Nanobody substitutions against a bacterial periplasmic heavy metal sensor

The nanobody covered a helical surface of a bacterial periplasmic heavy metal sensor, where leucine, isoleucine and phenylalanine side chains lay among many acidic residues and a few basic ones. All structures, and all effects of substitutions on binding, were computed rather than measured.

Target sequence: MNNRLMFSILTLCCLLQACGGFKLTDIPKSTAALELTESQKQAIQPKLQLINDIVEDYNFEKKQLETDYQVLRSGIRQRQFDRYSEGYFDPGRRRELTAFREEAQKFMRQRELFLREIEKLVEEIAAALTATQQDKLAELKMPELVIPMMLRPDDYNDFRYIPNHPLGGTNFF

Starting nanobody: QVQLQESGGGLVQAGGSLRLSCAVSGITFSSYSMYWYRQAPGKQRELVAIIFKAGSALYADSAKGRFTISRDNTKNTVYLQMDNLKPEDTAVYYCNARKGSDNYWGQGTQVTVSS

Structure prediction before any mutation:
């Protein structure tokens, strides 16, 4: 009786810890978790590699944009700290803000292209799977292109992060 | 000094083919993702294709099925094979190398597709 209770508790804990799943872009682990046949591997692994490449390129560009923003903000804070020199016009700061906004808009347009390609690739992968394998796919962590915290969708125009993105949602399939 | 030199542009009839090349020097080419853009007169520059450092490729809708991007890391060169060309493909084509904040552009090569 005690051993069955301890076994049930341990089994429940293992199931709860497995809820996070492996990342789809961790190709060795996702390939194994999906139990792909050799034919399925040949069709699917190139698509997984492309998704991974997209995510890696996005994250490198995101980090650069975040760094550029922190440099911009440090310059603004220093000028505010020098309060007694305030009241003069600084056209260099205005040009820097404009250049950053243009960089951010280009980044967000590229993100839209990447999202469409990732969604298409995941749909193509799912279409090559059996129903049982599709259930396993739903347990994997889907790729996300997280918007930088200082950016928002165009309808806000204030560069705030939006944490919920359709690609990263629970209903990806 | 980083240099990107496009070549292979020219005048071609509709339905024809061209192969663009972009020779790259002054960087560790294999660590960069390579891009092709094009710009028609009076239009914004638009993406055509990407080849990532790992060799995977991504295409804009206008290029899918007709264009093929490839790279040769031993020659530090990226290619764009353009087949079944249309007058709408007339533009200056630019290659672009990216790695994090590094962003290098070529001078462009003219492609003109006559009807």
């Amino acid at each position: 009786m005690n051993n069955r209770l301890m076994f049930s508790i341990l089994t429940l804990c293992c199931l709860l810890q497995a809820c996070g799943g492996f990342k789809l872009t961790d190709i060795p682990k996702s390939t194994a978790a999906l139990e792909l046949t050799e034919s399925q591997k040949q069709a699917i692994q190139p698509k997984l590699q492309l998704i991974n490449d997209i995510v890696e390129d996005y994250n490198f560009e995101k980090k650069q944009l975040e760094t550029d923003y922190q440099v911009l903000r440090s310059g603004i804070r220093q000028r505010q700290f020098d309060r007694y020199s305030e009241g003069y016009f600084d056209p260099g700061r205005r040009r820097e803000l404009t250049a950053f906004r243009e960089e951010a808009q280009k980044f967000m347009r590229q993100r839209e292209l990447f999202l469409r390609e990732i969604e298409k690739l995941v749909e193509e992968i799912a279409a090559a799977l059996t129903a049982t394998q599709q259930d396993k796919l739903a347990e994997l962590k889907m790729p996300e292109l997280v918007i930088p915290m200082m950016l928002r969708p165009d309808d806000y125009n204030d560069f705030r992060y939006i944490p919920n993105h359709p690609l990263g949602g629970t209903n990806f399939f | 000094q980083v240099q990107l030199q496009e070549s292979g542009g020219g005048l071609v009839q509709a339905g024809g083919s061209l192969r663009l090349s972009c020779a790259v020097s002054g960087i560790t080419f294999s660590s960069y993702s390579m891009y092709w853009y094009r710009q028609a007169p009076g239009k914004q520059r638009e993406l055509v294709a990407i080849i990532f450092k790992a060799g995977s490729a991504l295409y804009a809708d206008s290029a899918k099925g007709r264009f093929t991007i490839s790279r040769d890391n031993t020659k530090n060169t990226v290619y764009l094979q353009m087949d079944n060309l249309k007058p709408e493909d007339t533009a200056v084509y630019y290659c672009n190398a990216r790695k994090g904040s590094d962003n290098y552009w070529g001078q462009g090569t003219q492609v003109t597709v006559s009807s």

Residues are numbered sequentially along each chain, not by an antibody scheme. Each round was compared with the parent sequence, the best design up to that point.

Round 1 tested S33R+I50R. Binder S33 in CDR1 grazed target D57, and I50 in CDR2 rested against target F114. Swapped into the parent sequence, the pair impaired predicted binding and was dropped. No reliable pose emerged. Two long, charged side chains may have fitted poorly near the hydrophobic F114, though their effects were not separated.

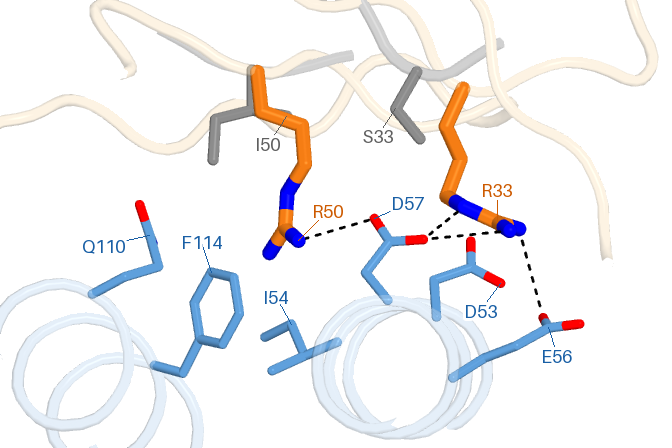
S33R+I50R near target D57, Q110 and F114, with old side chains gray, new ones orange and target residues blue. Dashes in these pictures mark polar contacts in a single prediction; a bond that most other predictions lack is treated as absent in the text.

Round 2 tested R98P+N103L in CDR3. Binder R98 made only glancing contact with target E61, K106 and Q110, as N103 did with target K106. The pair was predicted to be highly beneficial and entered the parent sequence. P98 settled against target E61, while L103 still only brushed K106. Binder Y32 now met target F60, and binder Y35 and N96 gained hydrogen bonds to target E61 and K106, respectively. Proline may have stiffened the loop in a useful shape, but leucine could also have contributed.

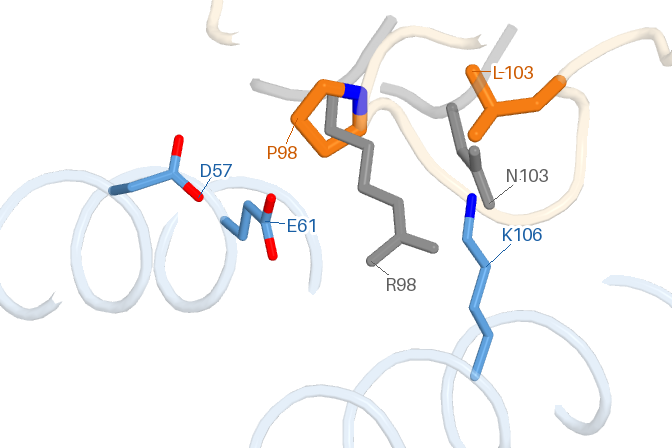
R98P+N103L near target D57, E61 and K106, with the old binder overlaid on the new pose.

Round 3 tested F52I+S101H. Binder F52 in CDR2 lay against target L50, D53, I54, D57 and F114, and the backbone of S101 in CDR3 hydrogen-bonded to target E103. The predicted outcome was a large loss of affinity, so the parent stood. I52 no longer reached L50 or I54, and H101 only skimmed target A99 and E103. The pose shifted, adding some contacts but breaking the links from binder S56 to target D53 and binder D61 to target K120. Isoleucine probably covered the hydrophobic patch less fully than the ring.

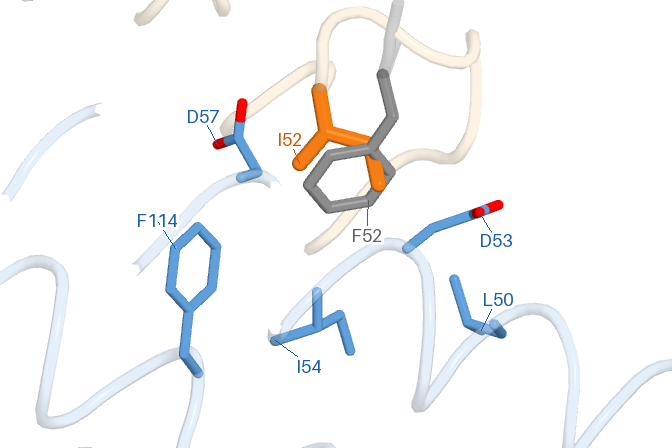
F52I among target L50, D53, I54, D57 and F114.

Round 4 tested A54V+P98K. Binder A54 in CDR2 lightly touched target D53, and P98 sat against target E61. In the model, the change severely impaired binding and was discarded. No dependable pose was found. Lysine returned a flexible, positive side chain to position 98, perhaps undoing a shape set by proline.

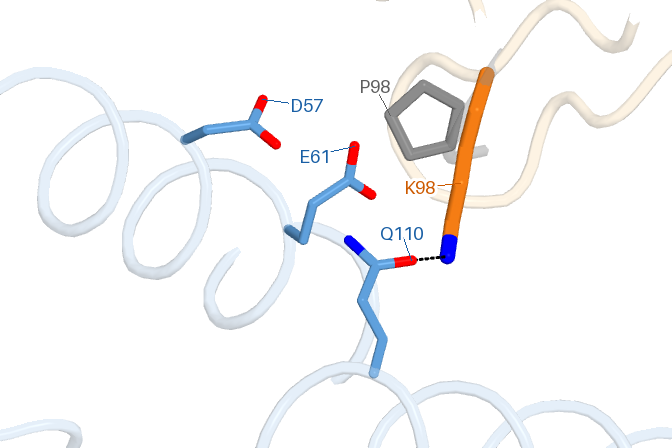
P98K near target D57, E61 and Q110.

Round 5 tested Y32M+S56L. Binder Y32 in CDR1 leaned on target F60, and S56 in CDR2 hydrogen-bonded to target D53. The pair was predicted to be strongly detrimental and was not kept. The binder could not be placed with confidence. Leucine cannot replace a hydroxyl's hydrogen bond, a plausible cost alongside the loss of the tyrosine ring.

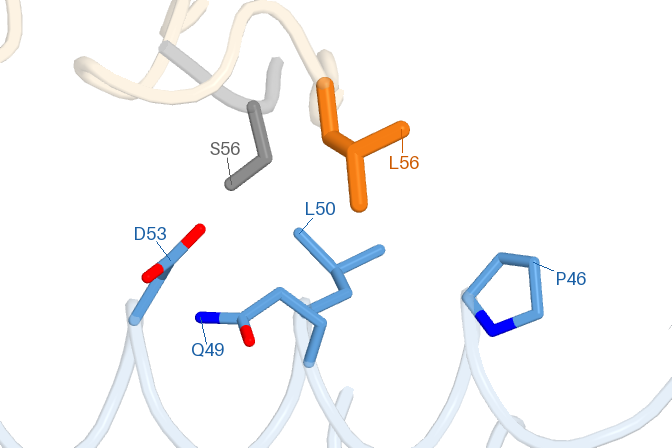
S56L near target Q49, L50 and D53.

Round 6 tested Y32K+G100L+D102Y. Binder Y32 contacted target F60. In CDR3, G100 grazed target D68 and E103, and D102 had no stable partner. Computed affinity fell sharply, leaving the parent unchanged. K32 hardly reached F60, L100 found no lasting contact, and binder N96 lost its hydrogen bond to target K106. A new contact between Y102 and target E103 apparently did not make up for these losses.

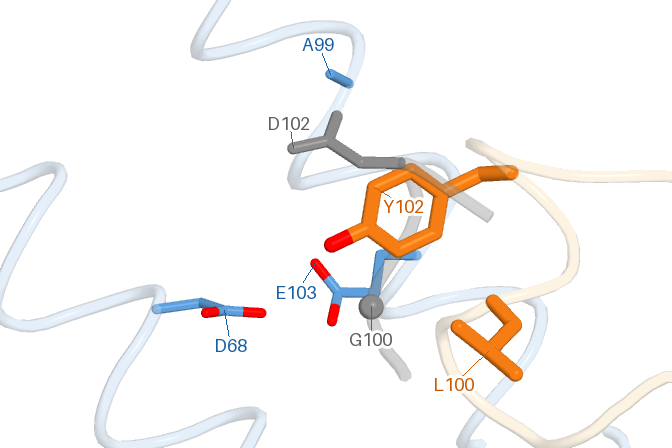
G100L+D102Y near target D68, A99 and E103.

Round 7 tested K53R+L58T in CDR2. Binder K53 had no persistent contact, while L58 rested on target F114 and E117. The change boosted predicted binding and was carried forward. R53 lay along target D57 and F60, forming a salt bridge and a backbone hydrogen bond with D57. T58 touched target L50 and hydrogen-bonded to E117. As the pose shifted, binder S31 took over F60, binder Y32 and the S33 backbone engaged target E61, and binder S33 and Y35 lost hydrogen bonds to D57. Both new side chains seemed well suited to the nearby carboxylates, so neither could take sole credit.

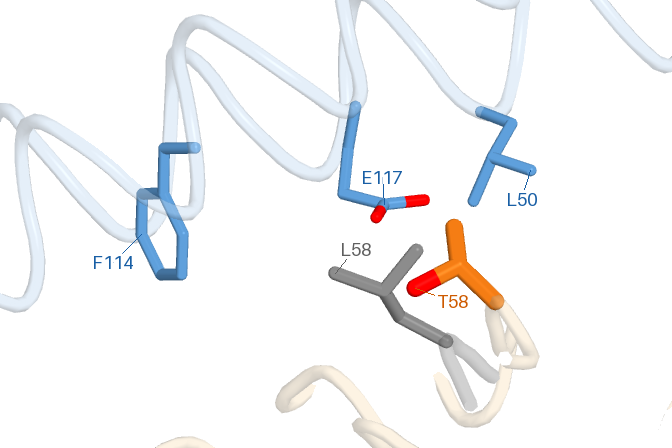
L58T beside target L50, F114 and E117.

Round 8 tested S33D+F52S+D102N. Binder S33 hydrogen-bonded to target E61, F52 covered target L50, I54, D57 and F114, and D102 now touched target K106 and formed a salt bridge with R109. The set was predicted to be very harmful to binding and was rejected. It gave no trustworthy pose. Likely costs included an acid placed beside E61, a missing hydrophobic ring and a neutralized salt bridge.

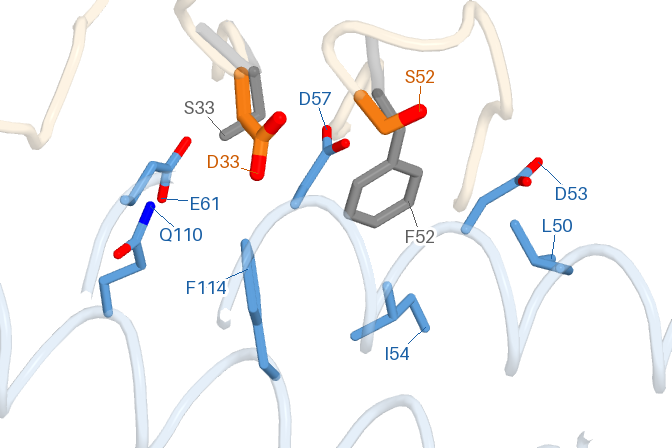
S33D+F52S overlaid on the earlier pose, near target I54, D57, E61 and F114.

Round 9 tested S31D+Y35F+D102E. In CDR1, binder S31 touched target F60, and Y35 lay against target Q110 and F114, hydrogen-bonding to Q110. Binder D102 contacted target K106 and R109. The predicted outcome was a gain of affinity, and all three substitutions joined the parent sequence. D31 stayed on F60, while F35 kept Q110 and F114 and added target L113. Binder E102 lay against target Q105 and K106 without the R109 salt bridge, and the bridge from binder D61 to target K120 also disappeared. A better nonpolar fit at position 35 may have outweighed the lost polar bonds, but it was not tested alone.

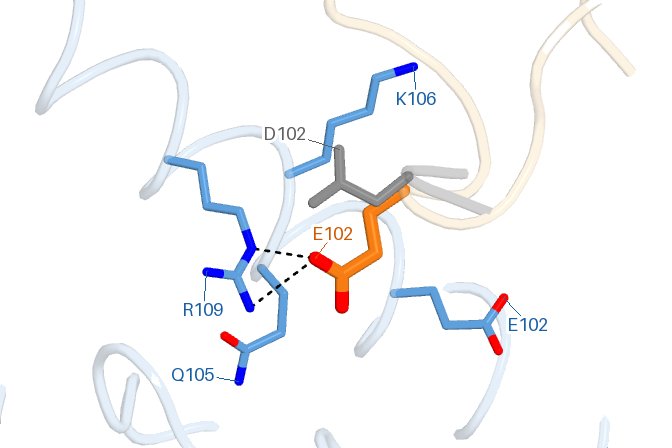
Binder D102E near target E102, Q105, K106 and R109.

Round 10 tested F35P+F52K+Y59R. Binder F35 and F52 both met the hydrophobic patch around target F114, and Y59 in CDR2 brushed target K120. Introduced into the parent, these substitutions greatly weakened modelled binding and were dropped. No convincing pose remained. Removing both rings probably stripped the patch of its cover, and proline may have distorted the strand.

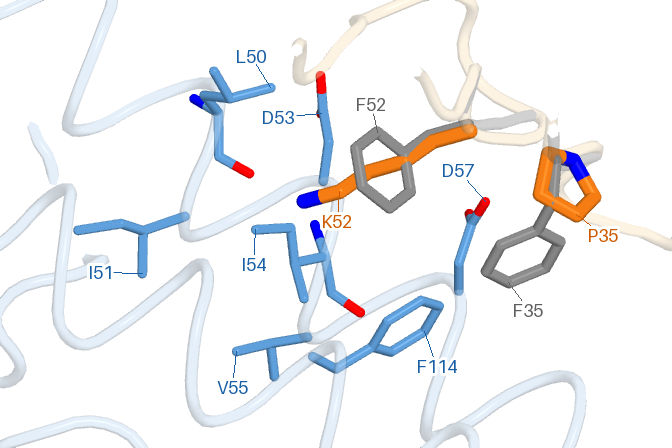
F35P+F52K overlaid on the earlier pose, near target L50, I54, D57 and F114.

Round 11 tested P98V+L103F. Binder P98 rested against target E61 and Q110, and L103 just reached target E102. The pair was predicted to be highly detrimental, and the parent was retained. The pose was uncertain, so contacts offered no explanation. Valine is close to proline in size but lacks its backbone constraint, which may have mattered.

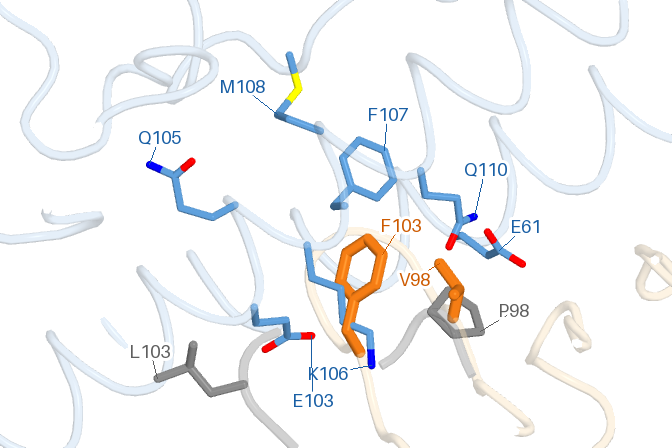
P98V+L103F overlaid on the earlier pose, near target E61, K106 and Q110.

Round 12 tested Y32K+R53N. Binder Y32 touched target E61, while R53 paired with target D57, lay on F60 and hydrogen-bonded to the E56 backbone. A large loss of affinity was predicted, and the pair was set aside. No pose was well supported. Asparagine lacks arginine's charge and reach, so it probably could not hold D57 in the same way, though Y32K may have shared the blame.

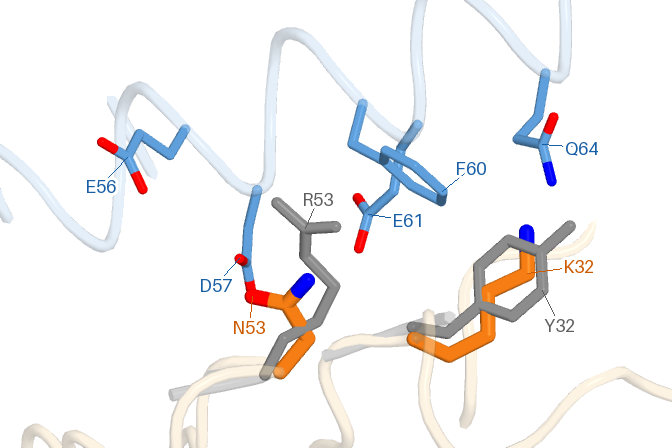
Y32K+R53N overlaid on the earlier pose, near target E56, D57, F60 and E61.

Round 13 tested P98V+G100A. Binder P98 contacted target E61 and Q110, and G100 skimmed target E102, E103 and K106. The change badly impaired predicted binding and was not adopted. The model gave no reliable placement. Valine had now fared poorly with two different partners, suggesting a need for proline, although replacing glycine could also have strained the loop.

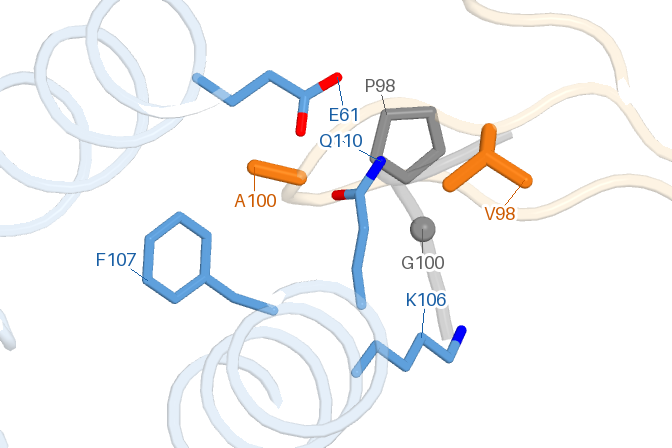
P98V+G100A near target E61, K106, F107 and Q110.

Round 14 tested F52W+P98I. Binder F52 sat on target L50, I54, D57 and F114, and P98 on target E61 and Q110. The pair was expected to be very damaging to binding, so the parent stayed. Its pose was unresolved. Both positions remained hydrophobic, which suggested that shape mattered: tryptophan may have been too large, or isoleucine a poor substitute for proline.

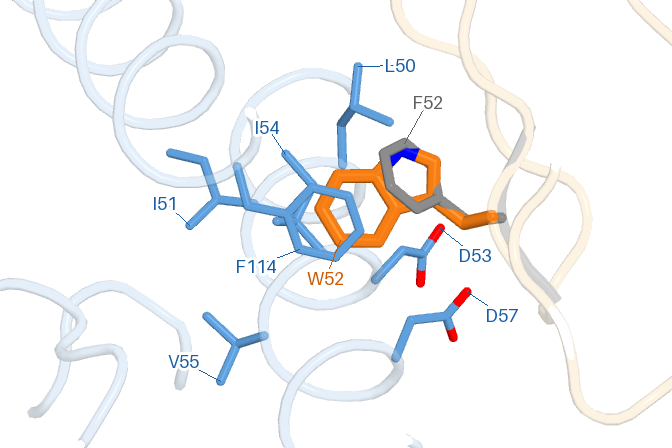
F52W overlaid on the earlier pose, near target L50, I54, D57 and F114.

Round 15 tested A57I+T58S+G100R. In CDR2, binder A57 grazed target L50, and T58 touched L50 and hydrogen-bonded to target E117. Binder G100 lightly met target E102, E103 and K106. The prediction was a steep loss of affinity, and none was kept. With no dependable pose, the cause was unclear. Serine retains the hydroxyl but lacks threonine's methyl group, and the other substitutions may have caused crowding.

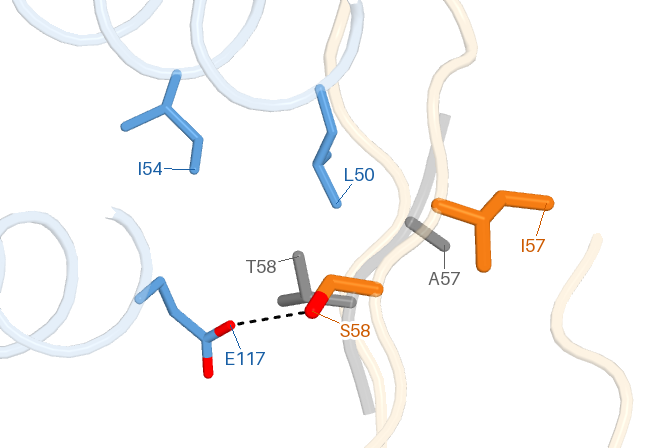
A57I+T58S near target L50, I54 and E117.

Round 16 tested F52L+G100I. Binder F52 covered target L50, I54, D57 and F114, while G100 brushed target E102, E103 and K106. The swap reduced computed binding and was rejected. L52 traded L50 for target D53, and the I100 backbone hydrogen-bonded to K106. Binder Y32 and S33 both lost hold of target E61, with S33 bonding to D57 instead. The smaller side chain at position 52 may have let the binder settle less favorably.

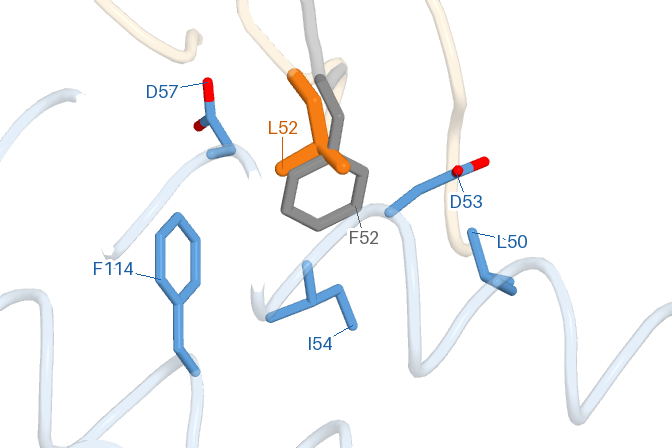
F52L among target L50, D53, I54, D57 and F114.

Round 17 tested S33I+F35M+G100E. Binder S33 hydrogen-bonded to target E61, F35 lay against target Q110, L113 and F114, and G100 had the same faint contacts. The set was predicted to be detrimental and was dropped. I33 met target D57 and F114 rather than E61, M35 kept only L113, and E100 had no stable partner. Binder Y32 also left E61, and binder R53 and N96 lost hydrogen bonds to target E56 and K106. The added nonpolar contact apparently could not replace this polar network and the aromatic ring.

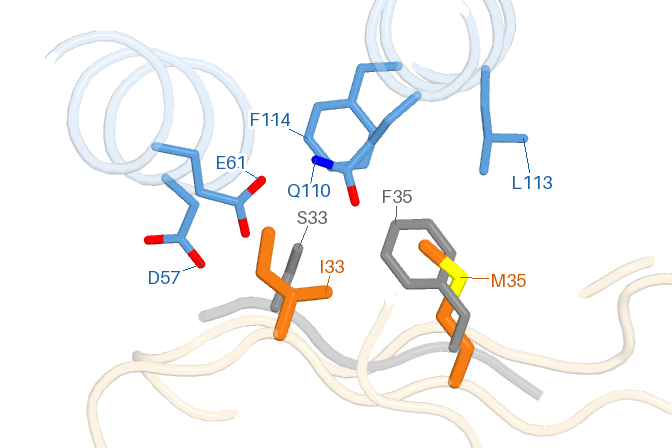
S33I+F35M near target D57, E61, Q110, L113 and F114.

The best design overall was that of round 9, carrying S31D+Y35F+K53R+L58T+R98P+D102E+N103L. It was predicted to bind far better than the starting nanobody, with a confidently modelled interface.

Final nanobody: QVQLQESGGGLVQAGGSLRLSCAVSGITFSDYSMFWYRQAPGKQRELVAIIFRAGSATYADSAKGRFTISRDNTKNTVYLQMDNLKPEDTAVYYCNAPKGSELYWGQGTQVTVSS

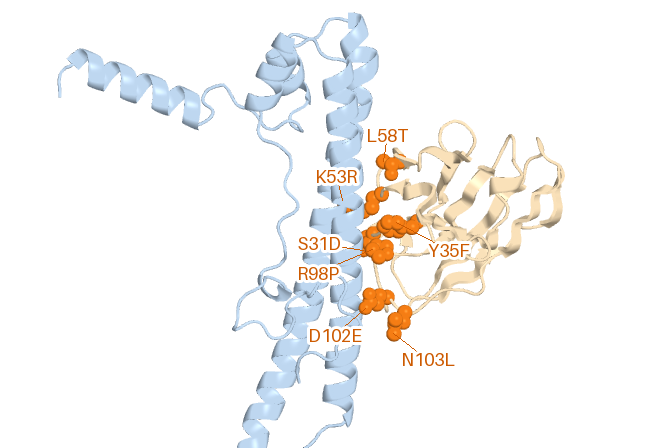
The final complex, with the target pale blue, the binder pale orange and side chains that differ from the start as orange spheres.

The predictions favored phenylalanines at binder positions 35 and 52, together with I50, over the target's hydrophobic patch of L50, I54, L113 and F114. Around it, they favored polar partners for the target's acids: binder R53 for target D57, and the small hydroxyl side chains of binder S33, S56 and T58 for target E61, D53 and E117. Binder D31 and Y32 rested on target F60 and E61. In CDR3, the preferred loop had proline at 98 and glycine at 100, with binder N96 and the loop backbone holding target K106, and binder K99 pairing with target D68 and E103.

The predictions disfavored designs that replaced binder Y32, F52, P98 or G100, removed the aromatic ring at 35, or put bulk or charge at 33. Because every round combined substitutions, these preferences were inferred from groups of changes rather than established one position at a time.